Side-chain recognition between a minibinder and a sensor histidine kinase

The target is a sensor histidine kinase from Actinomycetes, and the sequence studied may represent a single domain of it.

Target sequence: MADSGLDVTLTGEVPRDAGPAVQRAAYRTVQEALTNVRKHAPGSTVEVAFRRCGSAVEVTVANTVGLHPALGLPSARHGLIGLRERAEQLGGALSHGPTPDGGYLLHVRLPLHRAVHGP

Starting minibinder, 94 residues: MHIPLGIIIKGRLTNRILERVAIKQVKKRRKRKGLKPIKLKAKAYKIIRRGKGYIIPISIYNEENEDEPMPFVSIAYKRLKNGDWLILGASIYD

Computed backbone of the complex, before any changes:
Amino acid sequence: MADSGLDVTLTGEVPRDAGPAVQRAAYRTVQEALTNVRKHAPGSTVEVAFRRCGSAVEVTVANTVGLHPALGLPSARHGLIGLRERAEQLGGALSHGPTPDGGYLLHVRLPLHRAVHGP
Amino acid sequence: MHIPLGIIIKGRLTNRILERVAIKQVKKRRKRKGLKPIKLKAKAYKIIRRGKGYIIPISIYNEENEDEPMPFVSIAYKRLKNGDWLILGASIYD
Repeated sequence: MADSGLDVTLTGEVPRDAGPAVQRAAYRTVQEALTNVRKHAPGSTVEVAFRRCGSAVEVTVANTVGLHPALGLPSARHGLIGLRERAEQLGGALSHGPTPDGGYLLHVRLPLHRAVHGP
Repeated sequence: MHIPLGIIIKGRLTNRILERVAIKQVKKRRKRKGLKPIKLKAKAYKIIRRGKGYIIPISIYNEENEDEPMPFVSIAYKRLKNGDWLILGASIYD
């Protein structure tokens, strides 16, 4: 975690028995999500959670409305495309959108091991 | 999709109540889309404080096939002055 700037709370950890590609994708998801929050919602509070659910790991990143309440659309969207593609390559899924209070939520579900080899 | 709710919960608000609300909203959406009814279960994350209120992220699963893609939900709620709870709304993410 950075020493200053963003107020981040982390809960849980990536399961150690997840496949290496899955572990990398889970951590990369958080890194890219936090980079986007720093750029587009400075001053927001961020909750990061890792959780095992059955044969999958779930990653959730949610932030409050930042100093710039505008949607933060273009740059955040570019990062999300790459994250979705990475998740889908591993057989997972990505959901995202505004929260009811005006913040933003990103949720990624990844099978613990690569469930599907791409075509 | 944002759904305003306005549900008042008297007394104690639990994750189980919030999970049931999330399931109900997903079931309503499925019915509106003409999809068959299925048994759903939900699992709430840790709440997120947002000023005077709270957001709770909630995963939804098909009880008979947890790998089937299902919408994700978040619910906003707050405590009222009289100690009851107001569920303000839900968002469903595809």

All structures and effects on binding described here are computed estimates, untested by experiment.

The starting design lies against a target surface made mostly of β-strands. At one side, binder Lys43, Ala44, Tyr45, Ser59 and Tyr61 gather around target Arg51 and Glu58, while binder Glu66 and Asp67 reach target Arg109 from a loop. In the middle, binder Pro57 and Phe72 rest on target Leu105. At the other side, binder His2, Arg50, Ile55, Ala76, Ser91 and Tyr93 meet the target segment running from His96 to the loop at Pro100 and Asp101. Each trial alters the best design so far, called the baseline, and is compared with it.

Trial 1. Changing proline 57 to isoleucine, in the binder's fifth strand, is predicted to weaken binding. The proline lies against target Leu105, whereas the isoleucine variant cannot be placed reliably on the target. A branched side chain may fit poorly where the compact ring sits, but there are no new contacts from which to judge. The starting design remains the baseline.

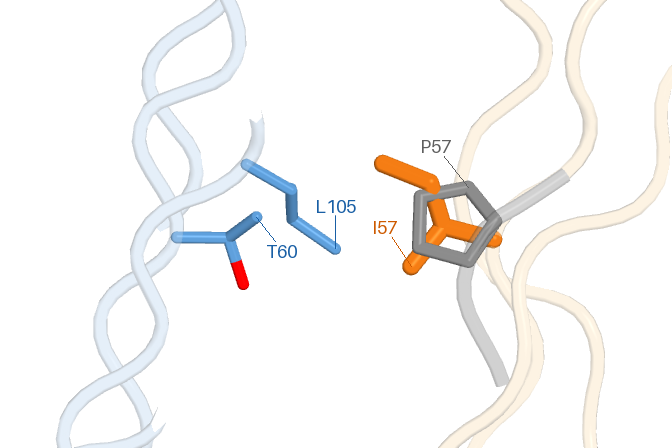
Proline 57 to isoleucine, with the old side chain in gray, the new one in orange, and target Thr60 and Leu105 in blue. The close-ups each come from a single predicted structure, whose polar contacts are dashed; a bond that most other predictions lack is treated as absent in the text.

Trial 2. It would seem that changing lysine 43 to serine, in the third strand, leaves predicted affinity higher. The lysine makes a backbone hydrogen bond to target Arg51 but also brings a positive charge close to that positive residue. Serine keeps the backbone bond and adds one from its hydroxyl. Relief of repulsion and the new bond plausibly outweigh the loss of the salt bridge between binder Asp67 and target Arg109. Ser43 is carried forward.

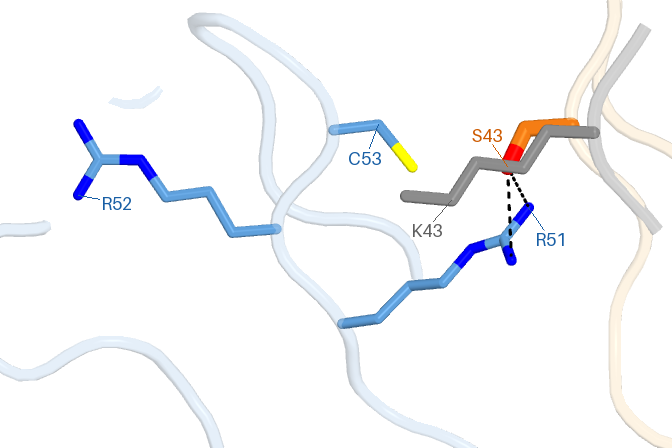
Lysine 43 to serine, beside target Arg51, Arg52 and Cys53.

Trial 3. The expected effect on affinity of changing tyrosine 45 to tryptophan, in a binder loop, is strongly beneficial. Tyrosine lies over target Ala49, Arg51 and Thr60 and hydrogen-bonds to Arg51, Glu58 and Thr60. Tryptophan gives up those bonds but extends the packing to target Glu58 and Val59, and binder Phe72 now reaches target Thr60. The broad indole ring appears to be worth more here than the tyrosine's polar contacts. Trp45 joins the baseline.

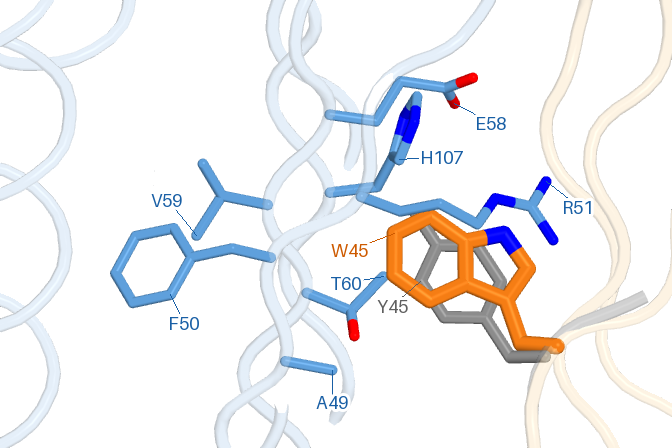
Tyrosine 45 to tryptophan, with target residues including Ala49, Arg51, Glu58, Val59 and Thr60.

Trial 4. The model suggests that changing serine 59 to glutamine, in the fifth strand, leaves affinity far lower than before. The serine hydrogen-bonds to target Arg51 and Glu58, and with glutamine no dependable arrangement of the complex emerges. The longer side chain may overrun a space suited to a hydroxyl. Ser59 stays.

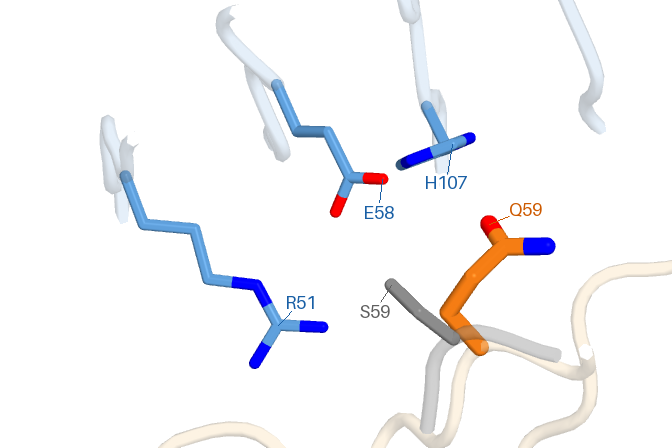
Serine 59 to glutamine, near target Arg51, Glu58 and His107.

Trial 5. For tryptophan 45 to glutamine, the predicted binding outlook is negative. Glutamine hydrogen-bonds to target Glu58 and Thr60, but of the tryptophan's broad packing only the contact with Arg51 survives. Binder Tyr61 and Phe72 also lose their packing against target Glu58 and Thr60, respectively. As with tyrosine, hydrogen bonds seem a poor exchange for coverage of this patch, and the baseline keeps Trp45.

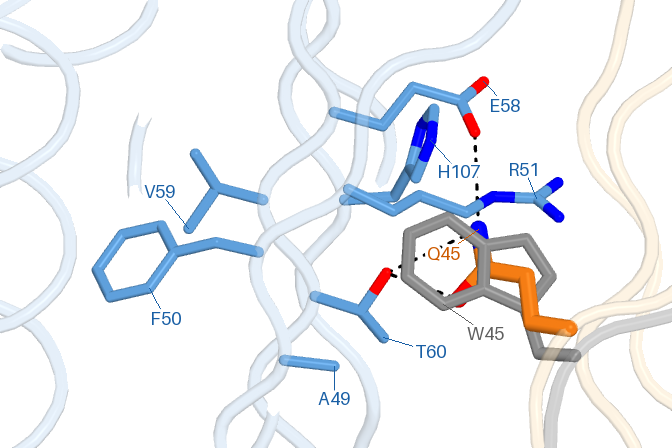
Tryptophan 45 to glutamine, with target residues including Ala49, Arg51, Glu58 and Thr60.

Trial 6. If the change of phenylalanine 72 to histidine were made in the sixth strand, binding would be expected to suffer. The phenyl ring spans target Thr60, Leu105 and His107, while histidine reaches only His107. A smaller, more polar ring is probably a poorer partner for the nonpolar surfaces of the threonine and leucine. The change is dropped.

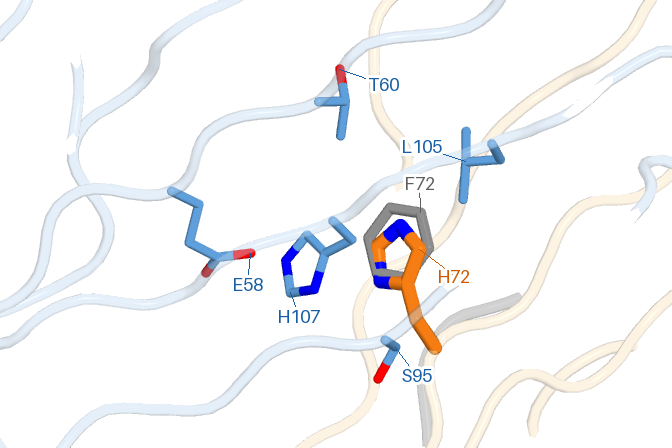
Phenylalanine 72 to histidine, with target residues including Thr60, Leu105 and His107.

Trial 7. Changing aspartate 94 to leucine, at the binder's C-terminus, is predicted to leave binding as it is. Either side chain only grazes target Arg84, Leu94 and Ser95. With so little contact, exchanging a charge for a hydrophobic group presumably has little to act on. Asp94 remains.

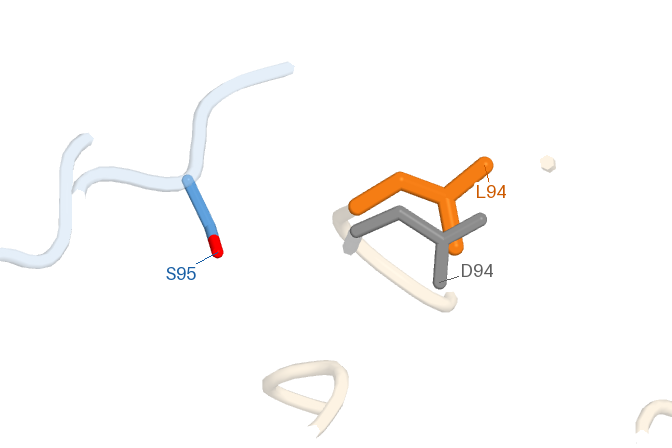
Aspartate 94 to leucine, near target Ser95.

Trial 8. Changing serine 43 to isoleucine would seem to leave modeled affinity lower. The serine's backbone and side-chain hydrogen bonds to target Arg51 give way to a glancing contact. Binder Ala44 also loses its backbone bond to that arginine, and binder Pro57 and Tyr61 lose packing against target Leu105 and Glu58, respectively. A bulky nonpolar group here may unsettle its neighbors as well as removing the hydroxyl. Ser43 is retained.

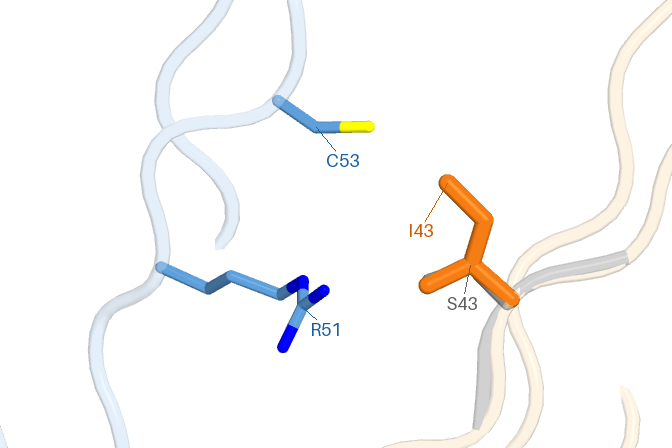
Serine 43 to isoleucine, beside target Arg51 and Cys53.

Trial 9. The computed effect on affinity of changing serine 74 to aspartate, in the sixth strand, is severely detrimental. The serine only brushes target Thr99, Pro100 and Leu105, yet the aspartate variant has no trustworthy bound structure. One possible reason is the cost of stripping water from a carboxylate among residues that offer no countercharge. Ser74 stays.

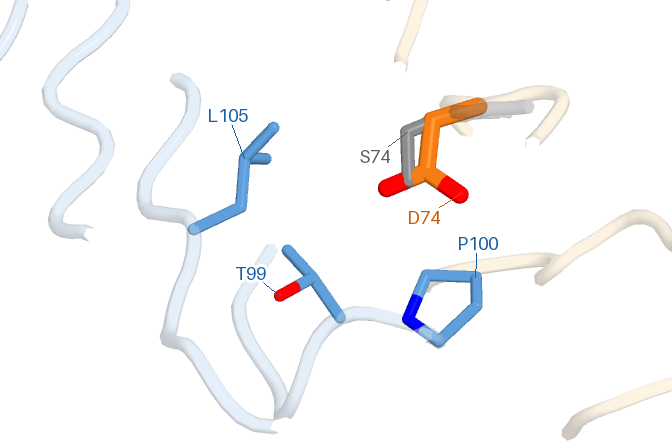
Serine 74 to aspartate, near target Thr99, Pro100 and Leu105.

Trial 10. The model suggests that changing serine 59 to asparagine leaves affinity lower than before. Asparagine hydrogen-bonds to target Arg51 and Glu58 just as serine does, but binder Tyr61 no longer rests against that glutamate. Together with the larger penalty for glutamine, this points to a size limit at the position. The baseline is unchanged.

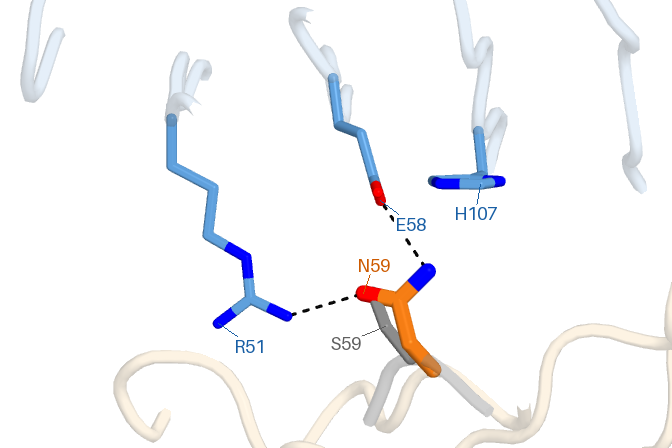
Serine 59 to asparagine, near target Arg51, Glu58 and His107.

Trial 11. For isoleucine 55 to leucine, in the fifth strand, the predicted binding outlook is positive. In the baseline the isoleucine leans on target Asp101, whereas leucine meets Thr99, and binder Pro57 loses contact with target Leu105. Moving the branch point outward may give the side chain a more suitable partner, since threonine offers a methyl group and aspartate is charged, although the contacts alone do not settle this. Leu55 is carried forward.

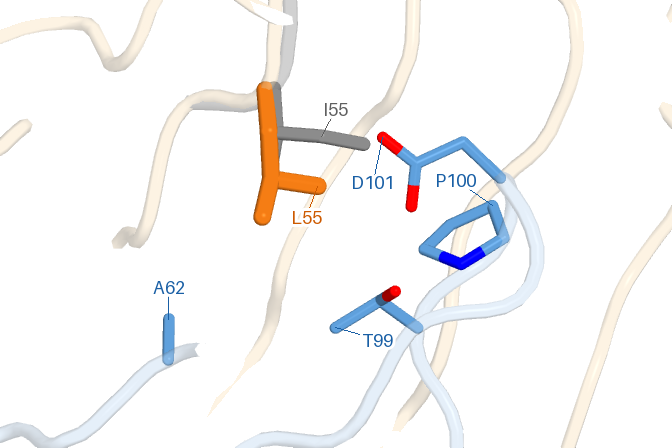
Isoleucine 55 to leucine, with target Ala62, Thr99, Pro100 and Asp101.

Trial 12. If the change of glutamate 66 to glutamine were made, in a binder loop, predicted binding would be essentially untouched. Both residues hydrogen-bond to target Arg109 through the backbone, which may explain why the charge is dispensable. A new hydrogen bond from binder Tyr61 to target Arg51 brings no evident advantage. Glu66 remains.

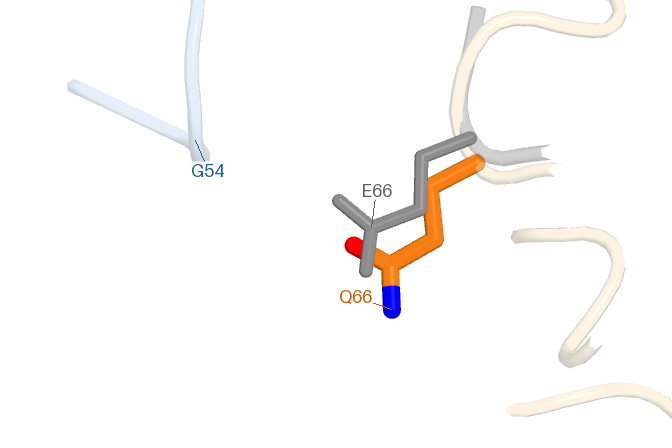
Glutamate 66 to glutamine, near target Gly54.

Trial 13. Changing tyrosine 61 to leucine, in the fifth strand, is expected to leave binding much as it is. Tyrosine rests on target Cys53 and Glu58 and hydrogen-bonds to the latter, while leucine merely skims target Cys53 and Arg109. The salt bridge from binder Asp67 to target Arg109, present again in this baseline, is lost, and binder Pro57 regains target Leu105. The contacts do not explain why these losses cost so little. Tyr61 is kept.

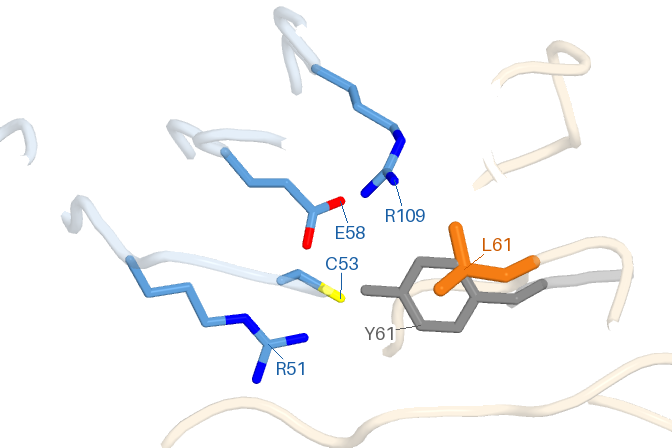
Tyrosine 61 to leucine, with target Arg51, Cys53, Glu58 and Arg109.

Trial 14. It would seem that changing tyrosine 93 to valine, in the seventh strand, leaves predicted affinity about where it was. Valine keeps the contacts with target Ser95, His96 and Gly97 but loses those with Pro98 and Leu105, including a hydrogen bond to the Pro98 backbone. Meanwhile binder Leu55, Pro57 and Pro69 gain contact with target Pro100, Leu105 and Ala93, respectively, which may compensate. The baseline retains Tyr93.

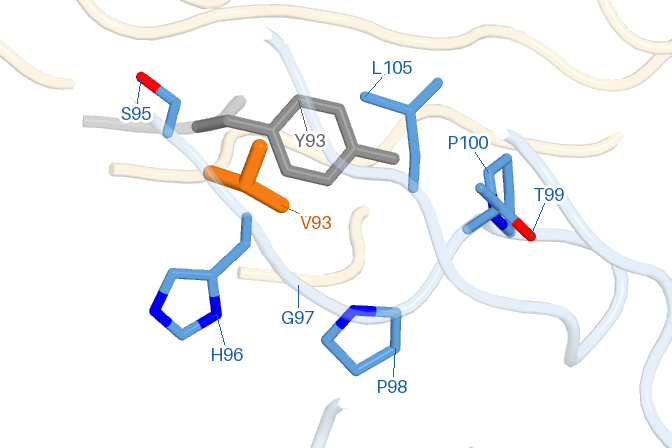
Tyrosine 93 to valine, with target Ser95 through Pro100 and Leu105.

Trial 15. The expected effect on affinity of changing phenylalanine 72 to alanine is detrimental. Like histidine, alanine keeps target His107 and loses Thr60 and Leu105, and a new hydrogen bond from binder Ser59 to target His107 does not make up the difference. Both variants suggest that this position needs a nonpolar group large enough to span the patch. Phe72 stays.

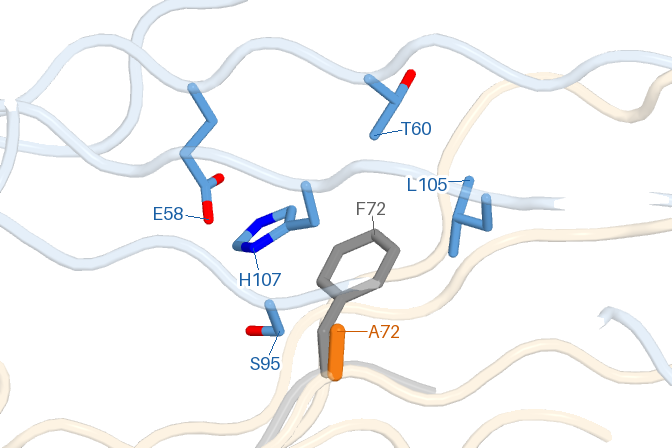
Phenylalanine 72 to alanine, with target residues including Thr60, Leu105 and His107.

Trial 16. The model suggests that changing serine 74 to leucine lowers affinity. Leucine presses against target Thr99, which serine scarcely reaches, but binder Leu55 loses its own contact there. Binder Ala76 also parts from target Pro100, and binder Arg50 loses its hydrogen bond to the backbone of target Asn63. Since aspartate also fares poorly, crowding is a plausible common cause, with charge perhaps an added burden. The change is not kept.

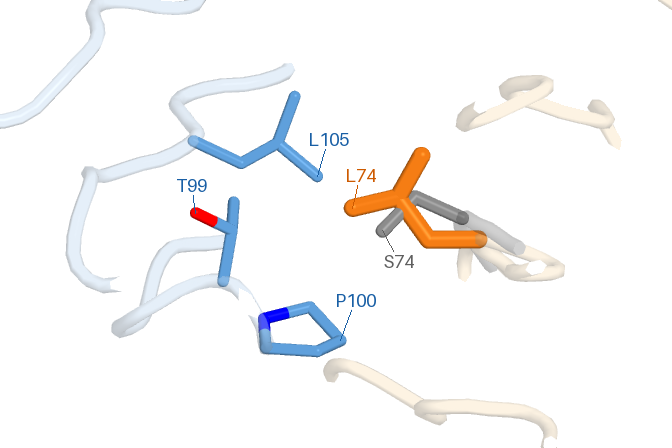
Serine 74 to leucine, near target Thr99, Pro100 and Leu105.

Trial 17. For alanine 76 to aspartate, in the sixth strand, the computed binding outlook is neutral. Both residues sit against target Pro100. Binder Ser91 and Tyr93 lose their hydrogen bonds to the backbone of target Pro98, and Ser91 also leaves Pro100. In return, binder Arg50 hydrogen-bonds to target Thr99, binder Pro57 meets target Leu105, and the backbones of binder Asp94 and target His96 form a hydrogen bond. Gains and losses appear to cancel, and Ala76 remains.

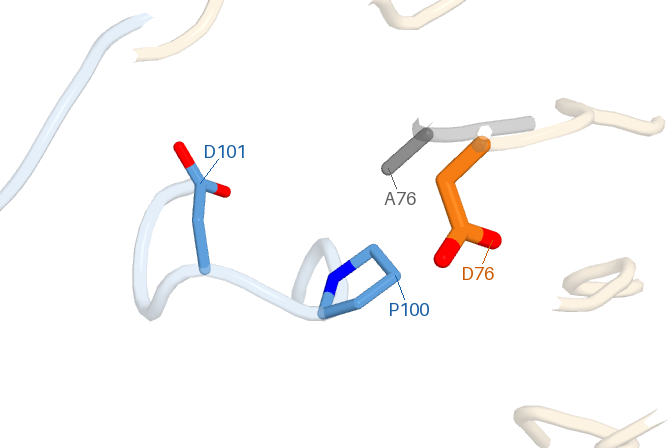
Alanine 76 to aspartate, beside target Pro100 and Asp101.

Trial 18. If the change of serine 43 to aspartate were made, binding would be expected to stay about the same. A salt bridge to target Arg51 replaces the serine's hydrogen bonds to it. Set beside lysine and isoleucine, this suggests that a short polar partner suits the arginine, whether neutral or negative. Ser43 is retained.

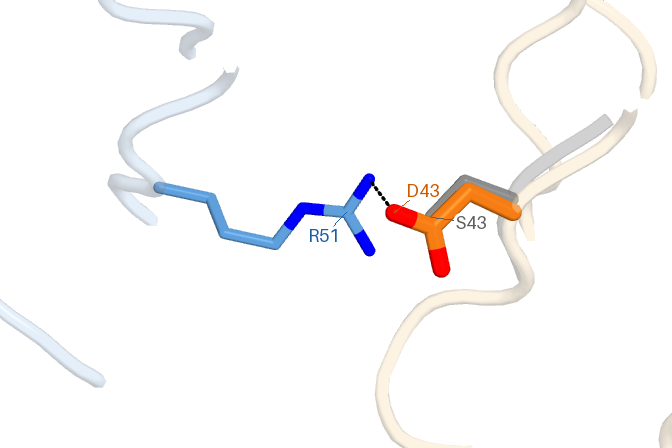
Serine 43 to aspartate, beside target Arg51.

Trial 19. Changing alanine 44 to isoleucine, in the third strand, is predicted to leave binding roughly as it is. Either residue hydrogen-bonds to target Arg51 through its backbone, so the side chain probably matters little. Binder Ser43 loses its backbone bond to that arginine and binder Tyr93 leaves target Ser95, while binder Ala76 gains target Asp101. Ala44 stays.

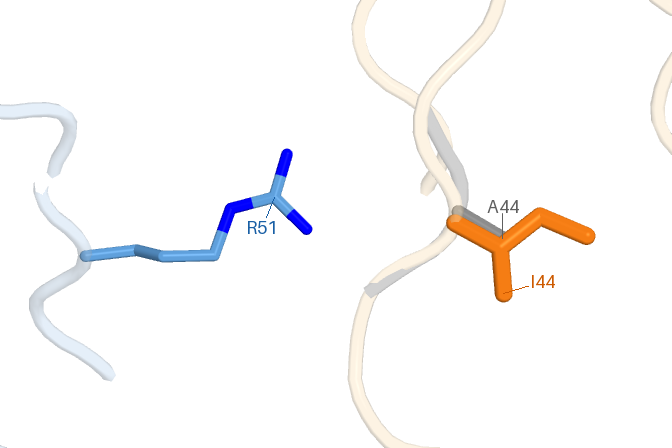
Alanine 44 to isoleucine, beside target Arg51.

The best design of the series is the baseline from trial 11, which combines lysine 43 to serine, tyrosine 45 to tryptophan and isoleucine 55 to leucine. Its interface is modeled with confidence, and its predicted binding is far better than that of the starting design.

Final sequence: MHIPLGIIIKGRLTNRILERVAIKQVKKRRKRKGLKPIKLKASAWKIIRRGKGYLIPISIYNEENEDEPMPFVSIAYKRLKNGDWLILGASIYD

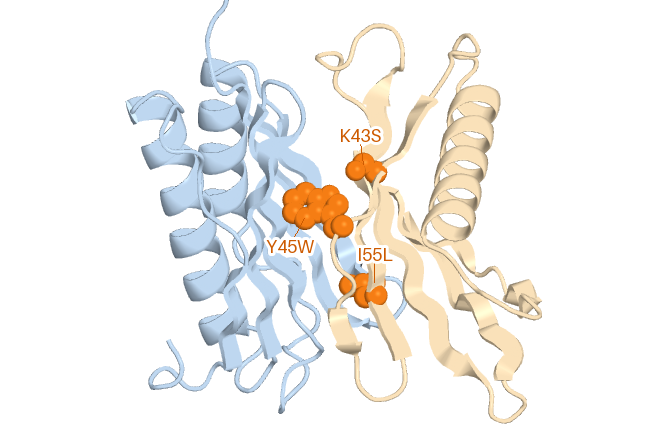
The whole final complex, with the target in pale blue, the binder in pale orange, and the side chains that differ from the start as orange spheres.

Against this target, the predictions favor large aromatic side chains over the strands, with small polar ones beside the charged residues. Binder position 45 does best with tryptophan, covering target Ala49, Arg51 and Glu58 through Thr60, and position 72 with phenylalanine, spanning target Thr60, Leu105 and His107. Near target Arg51 and Glu58, the favored binder residues are serine or aspartate at 43 and serine at 59. Toward target Thr99 and Leu105, they are leucine at 55, proline at 57 and serine at 74. The single changes tried at binder positions 44, 61, 66, 76, 93 and 94 make little predicted difference, even where they remove contacts.

In the binder, the predictions argue against a positive or bulky nonpolar residue at 43, smaller or more polar replacements at 45 and 72, and isoleucine at 57. They also disfavor enlarging either Ser59 or Ser74, with the heaviest penalties for glutamine at 59 and aspartate at 74.